# Fitting a minibinder to the RimO TRAM domain

A phenylalanine sits beside a proline on a loop of the target, the TRAM domain of ribosomal protein uS12 methylthiotransferase RimO from *Porphyromonas gingivalis*. Nearby strands mix hydrophobic side chains with acidic ones.

Target sequence: EAKIGSRLHVVIDRAEDGFYVGRTEYDSPEVDPEVLIPFVSGQELNPGRFYMAEVTGAEPFDLYARIVD

The starting design is a helical minibinder of 80 residues: SPAGLAAERARRIRLAHDQRIMYAEQWVEENAGKNLSKAEKKEGLRQAVRKSRKNFSGEEIMEAAISDEFKARLMELANQ

Folding the sequences together gives this model.
């Protein structure tokens, strides 16, 4: 599964409940979690665009990440 | 004080961790006896855990997500 500290490309689908929700470039049938990226003041992410993100948490059904520069 | 702020942050992270478990457990109880598919259970648990987003900051949730205890408990619940 995805490792904390690893980096991956995420495309943003939507925003909800204080998080951006996206998908990874590694979209396989066995591992297809959504990626939750919390809102950060001064950061605005556009749907449909890829961003580089660093995984900060990995759960059985969800990934958490933050955008890296 | 810095020590007081750190203690409060740790308390909030622990509360987030516990609430996420509580929501998952509540979902299992509410859906006990239903003949749900594996995919339906996974989605239900996923959405139940996500409810904590309304009560905690993204940082608190992300810090709580770094937890082998939570992962183990969630997998136990998913197999019930």
């Amino acid at each position: 599964e995805a490792k904390i500290g690893s980096r991956l490309h995420v495309v943003i689908d939507r925003a909800e409940d204080g998080f951006y929700v996206g998908r990874t470039e590694y979209d396989s049938p066995e591992v297809d979690p959504e990626v939750l990226i919390p809102f950060v003041s001064g950061q605005e992410l556009n749907p449909g665009r890829f961003y580089m993100a660093e995984v900060t948490g990995a759960e059985p059904f969800d990934l958490y990440a933050r955008i890296v520069d | 004080s810095p020590a007081g702020l750190a203690a409060e942050r740790a308390r909030r992270i622990r509360l987030a961790h516990d609430q996420r478990i509580m929501y998952a457990e509540q979902w299992v109880e509410e859906n006990a006896g239903k003949n749900l598919s594996k995919a339906e259970k996974k989605e239900g648990l996923r959405q139940a855990v996500r409810k904590s987003r309304k009560n905690f900051s993204g940082e608190e949730i992300m810090e709580a997500a770094i937890s082998d205890e939570f992962k183990a408990r969630l997998m136990e619940l998913a197999n019930q």

Every structure and binding outcome here comes from computational prediction, and none is measured. Each mutant is made from the baseline, the best design so far, and compared with it. Mutations are always in the binder.

## 1. Position 65

What does A to K at position 65 do?

The mutant is inferior by the score and is dropped. In helix 3, binder A65 rests against target E59 and Y64. Lysine could in principle pair with that glutamate, but may be too long for the space. The mutant cannot be placed confidently, so crowding is only an inference.

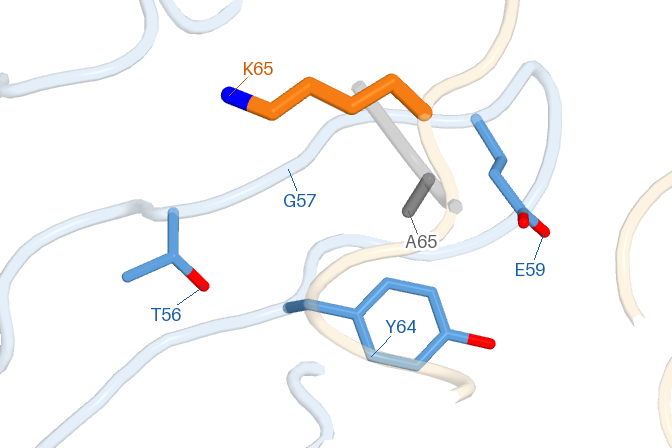
A to K at position 65 near target E59 and Y64, with the old side chain gray, the new one orange and target residues blue. The close-ups each come from a single predicted structure, whose polar contacts are dashed; the text goes by what most predictions agree on, which may be fewer bonds.

## 2. Positions 42, 65 and 74

How do K to L at position 42, A to S at position 65 and L to Y at position 74 fare together?

They are inferior by the score, so the baseline stays. Originally, binder K42 touches target F61, A65 meets target E59 and Y64, and L74 lies against target P60 and F61. No reliable arrangement emerges for the mutant, and no single mutation can be blamed.

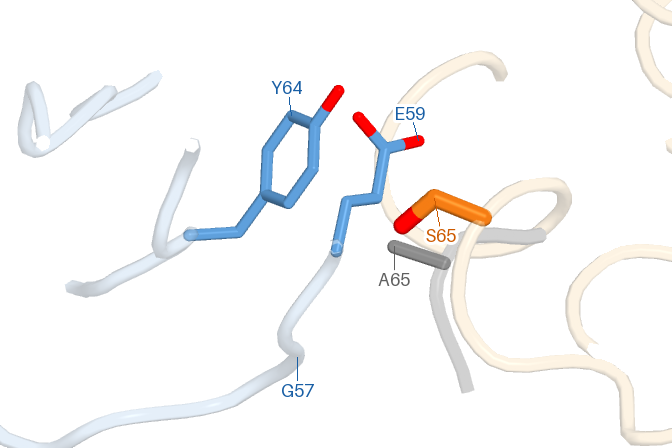
A to S at position 65, near target G57, E59 and Y64.

## 3. Position 74

What comes of L to S at position 74?

The result is about level by the score, and leucine stays. Serine gives up this helix 4 position's contact with target P60 and F61. Other contacts shift, with binder I66 reaching target G57. The leucine's packing appears dispensable here.

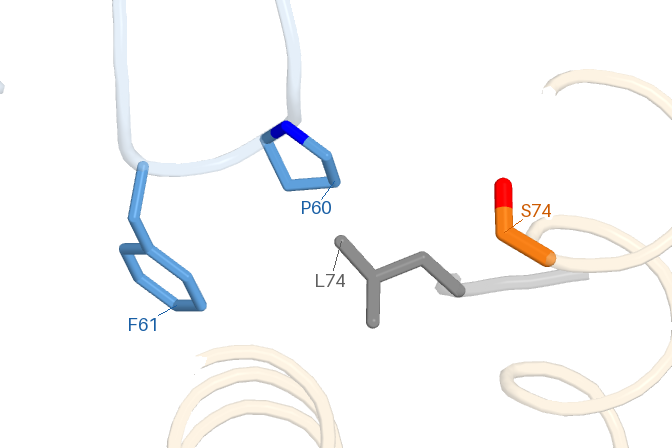
L to S at position 74, beside target P60 and F61.

## 4. Position 66

How does I to T at position 66 compare?

By the score it is inferior, and it is set aside. Binder I66, in helix 3, only grazes target T56, and the mutant's placement is uncertain. Threonine is smaller and more polar, but so faint a contact does not explain the loss.

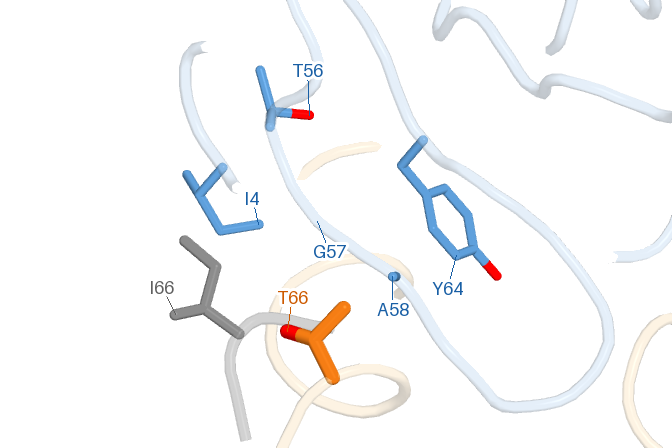
I to T at position 66, near target T56, G57, A58 and Y64.

## 5. Position 20

What follows from R to H at position 20?

Histidine is inferior by the score, so arginine remains. From helix 1, binder R20 forms a salt bridge with target E59 and a hydrogen bond to target Y64. Shorter and mostly uncharged, histidine probably cannot replace these, though there is no dependable mutant complex to check.

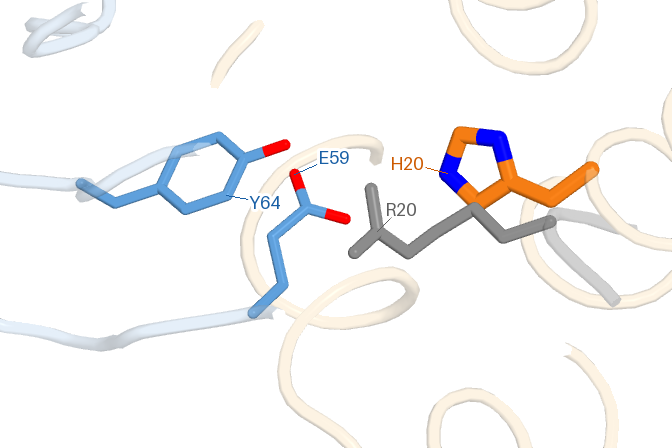
R to H at position 20, with target E59 and Y64.

## 6. Positions 58, 62 and 71

What happens with G to P at position 58, M to G at position 62 and K to Q at position 71?

This mutant is far inferior by the score and is discarded. Binder G58 and K71 only brush the target, whereas M62 in helix 3 lies against target P38, T56, Y64 and A65. Losing methionine is a plausible cause, but the mutations come together and the mutant's contacts are unresolved.

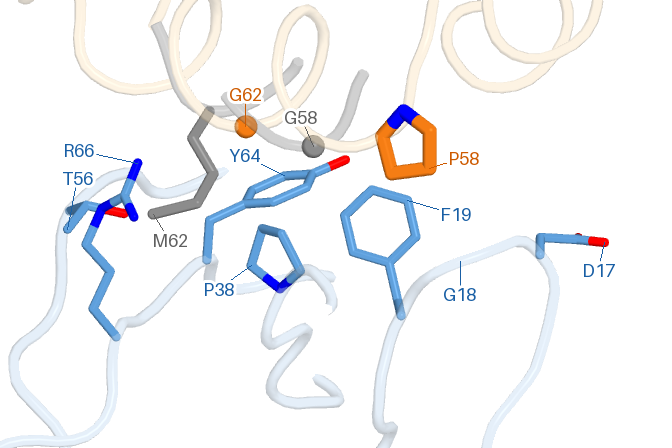
M to G at position 62 and G to P at position 58, near target F19, P38 and Y64.

## 7. Position 78

Where does A to L at position 78 leave the design?

It is inferior by the score, and alanine stays. Binder A78 in helix 4 hardly reaches target F61. Leucine offers more hydrophobic surface, yet the prediction settles on no trustworthy placement, leaving the cause open.

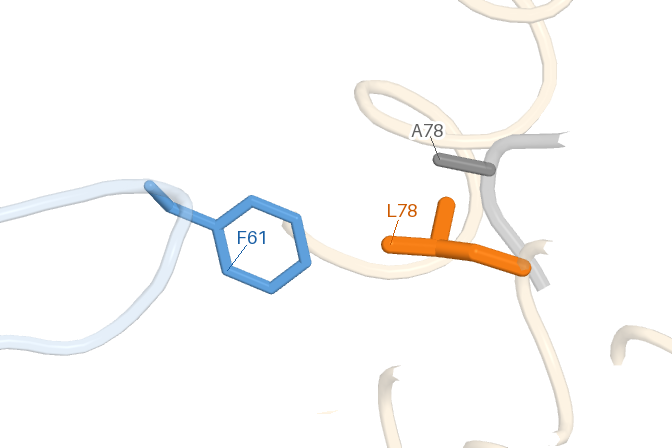
A to L at position 78, near target F61.

## 8. Position 53

What does R to W at position 53 do?

The mutant is far superior by the score and becomes the baseline. In helix 2, binder R53 touches target F19 and forms salt bridges with target E16 and D17. Tryptophan loses the bridges but still touches those residues, and also reaches target V21 and L36. Covering this hydrophobic patch with a broad ring seems worth more than pairing charges.

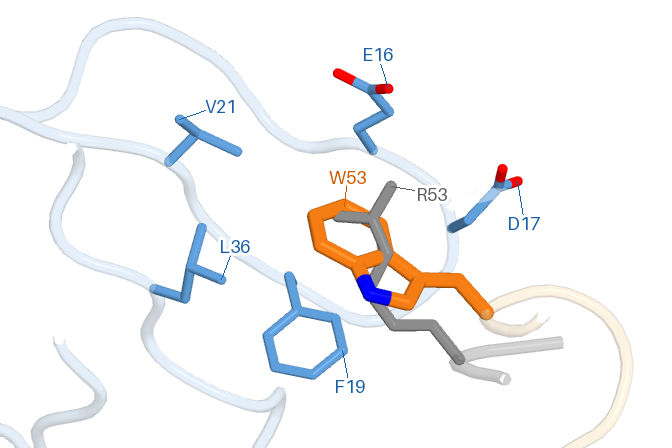
R to W at position 53, with target E16, D17, F19, V21 and L36.

## 9. Position 17

How does H to F at position 17 fare?

It is superior by the score and is carried forward. Neither side chain at this helix 1 position makes lasting contact with the target. Elsewhere, binder R46 and V49 gain packing against target F61 while some other contacts fade. The effect may be indirect, as the contacts give no clear explanation.

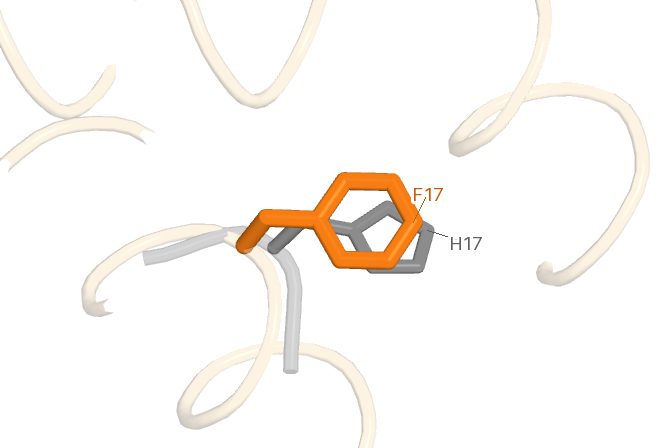
H to F at position 17, with no target residue close enough to draw.

## 10. Positions 42, 74 and 75

What comes of K to R at position 42, L to I at position 74 and M to Q at position 75?

Together they are superior by the score, and all enter the baseline. Binder R42 in helix 2 keeps lysine's contact with target F61 and adds hydrogen bonds to the backbone of target P60 and F61. Binder I74 touches that same pair, as leucine does, while position 75 has no stable contact before or after. The new bonds may help, but their share is not isolated.

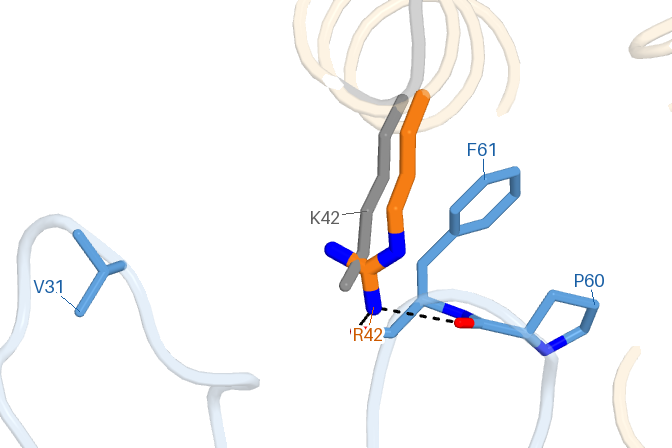
K to R at position 42, near target V31, P60 and F61.

## 11. Position 74

How does I to W at position 74 compare?

Tryptophan is inferior by the score, so isoleucine stays. Both touch target P60 and F61, but in the mutant binder R42 loses its hydrogen bond to target F61, and binder L45 loses its packing there. The large ring may disturb its neighbours' fit around the loop.

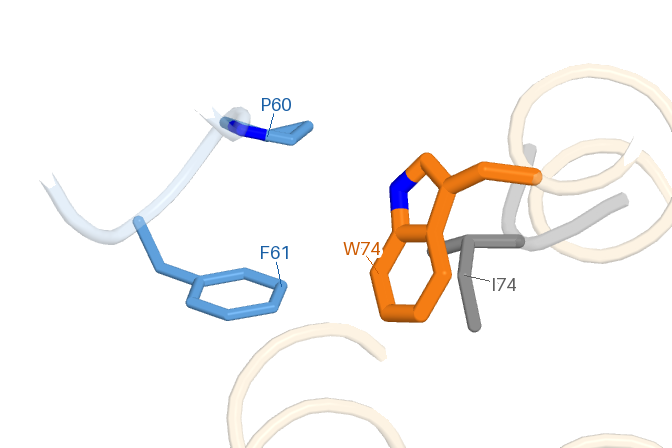
I to W at position 74, beside target P60 and F61.

## 12. Position 66

What follows from I to W at position 66?

By the score the mutant is far inferior, and it is dropped. Binder I66 now sits against target G57, A58 and Y64, while tryptophan misses the tyrosine. Since threonine also loses ground, this spot seems to prefer a medium-sized hydrophobic side chain.

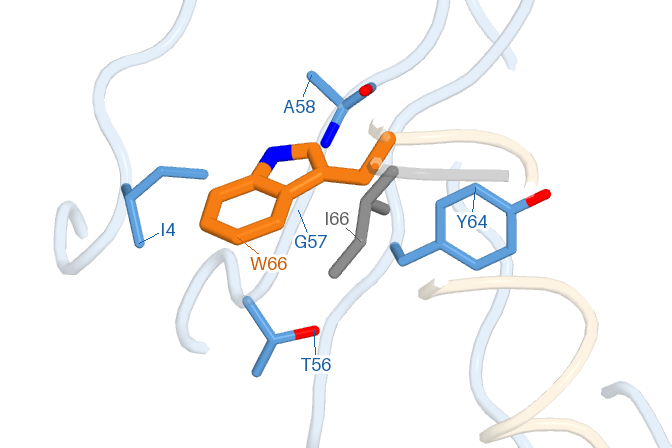
I to W at position 66, near target G57, A58 and Y64.

## 13. Position 53

What happens with W to A at position 53?

Alanine is far inferior by the score, and tryptophan remains. Of target E16, D17, F19, V21 and L36, alanine reaches only D17, and binder K54 loses its salt bridge to that residue. This supports the idea that covering the hydrophobic patch strengthens predicted binding.

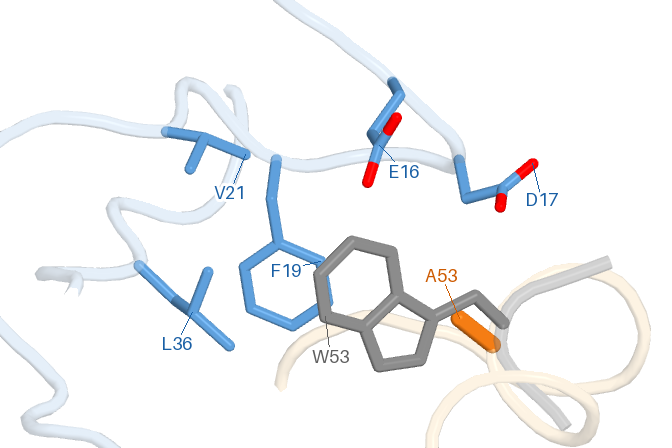
W to A at position 53, with target E16, D17, F19, V21 and L36.

## 14. Position 54

What does K to R at position 54 do?

The designs are roughly equal by the score, so lysine stays. Binder K54 in helix 2 forms a salt bridge with target D17, which arginine merely skims. The bridge appears to contribute little, perhaps because water competes for these charges.

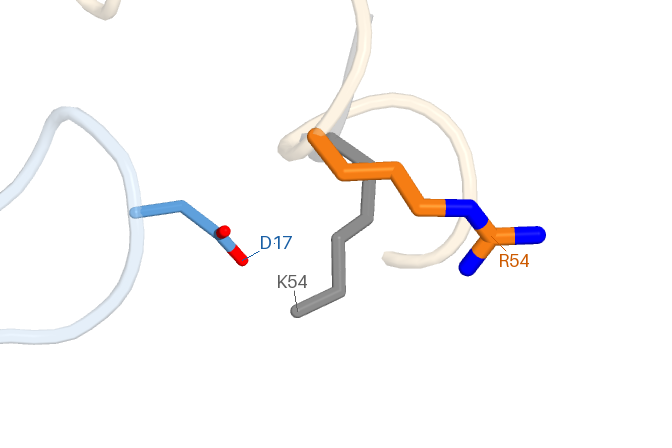
K to R at position 54, beside target D17.

## 15. Position 70

Where does F to S at position 70 leave the design?

It is about even by the score, and the baseline holds. Binder F70 in helix 4 leans on target P60, whereas serine makes no persistent contact. As at position 74, packing from this helix looks expendable.

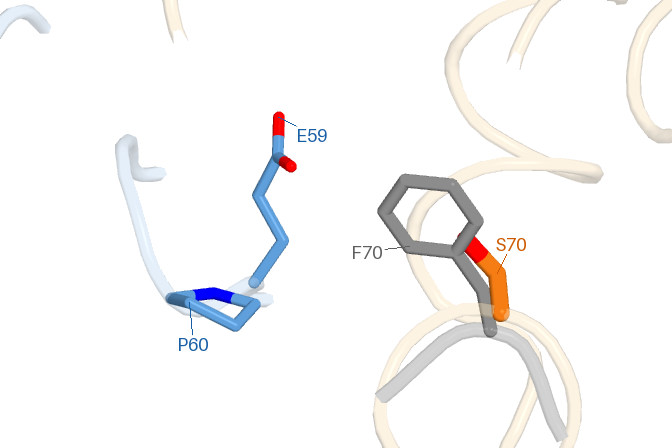
F to S at position 70, near target E59 and P60.

## 16. Positions 42, 45 and 58

How do R to K at position 42, L to V at position 45 and G to P at position 58 fare?

The combination is inferior by the score and is not kept. Binder positions 42 and 45 still touch target F61, but lysine lacks arginine's backbone hydrogen bonds. Proline presses against target G18, F19 and P38, which glycine scarcely meets. Lost bonds, valine's shorter reach or proline's rigidity could each be responsible.

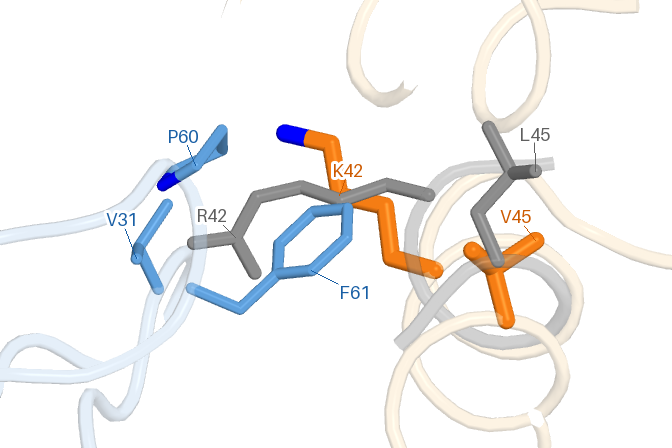
R to K at position 42 and L to V at position 45, near target V31, P60 and F61.

## 17. Position 42

What comes of R to M at position 42?

Methionine is comparable by the score, and arginine stays. Contact with target F61 survives, while the hydrogen bonds to the backbone of target P60 and F61 disappear. Those bonds therefore seem optional, which cautions against using them to explain mutants 10 and 16.

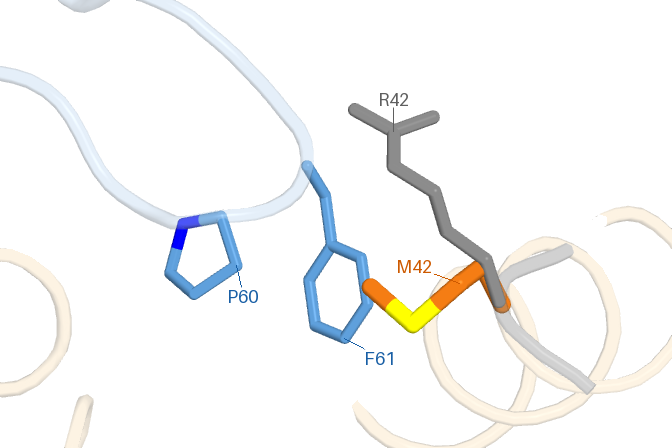
R to M at position 42, beside target P60 and F61.

## 18. Position 62

How does M to G at position 62 compare?

It is far inferior by the score, so methionine remains. Binder M62 lies against target P38 and Y64, and glycine keeps only a trace of the tyrosine contact. Glycine probably leaves a gap and may also loosen helix 3. This mutation could account for much of the loss in mutant 6.

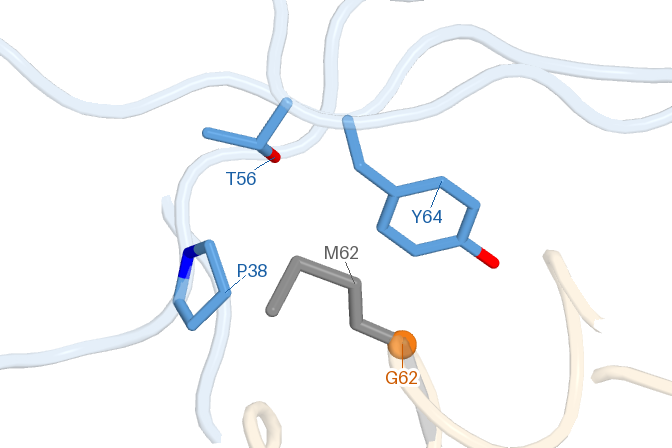
M to G at position 62, near target P38, T56 and Y64.

## What does this target want from a binder?

The best design is mutant 10, far superior to the start by the score and with a confidently predicted interface. It carries H to F at position 17, K to R at position 42, R to W at position 53, L to I at position 74 and M to Q at position 75.

Final sequence: SPAGLAAERARRIRLAFDQRIMYAEQWVEENAGKNLSKAEKREGLRQAVRKSWKNFSGEEIMEAAISDEFKARIQELANQ

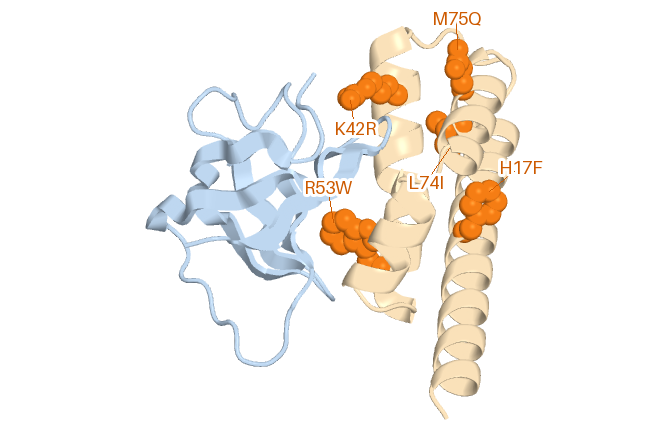
The final complex, with the target pale blue, the binder pale orange and side chains that differ from the start as orange spheres.

The predictions favor well-fitted hydrophobic packing on the target's strands: a broad aromatic at binder position 53 over target F19, V21 and L36, methionine at 62 against target P38 and Y64, and isoleucine at 66. They also favor a small alanine at binder position 65, arginine at 20 opposite target E59 and, for unclear reasons, phenylalanine at 17.

Binder R42, L45, V49 and I74 gather around target F61, and methionine serves about as well at 42. Binder R46 and R50 pair with target E34 and D62, though their importance is untested. Binder positions 54, 70 and 74 each tolerate losing a contact.

The predictions argue against stripping the side chain from binder position 53 or 62, putting threonine at 66, or adding bulk at 65, 66, 74 or 78.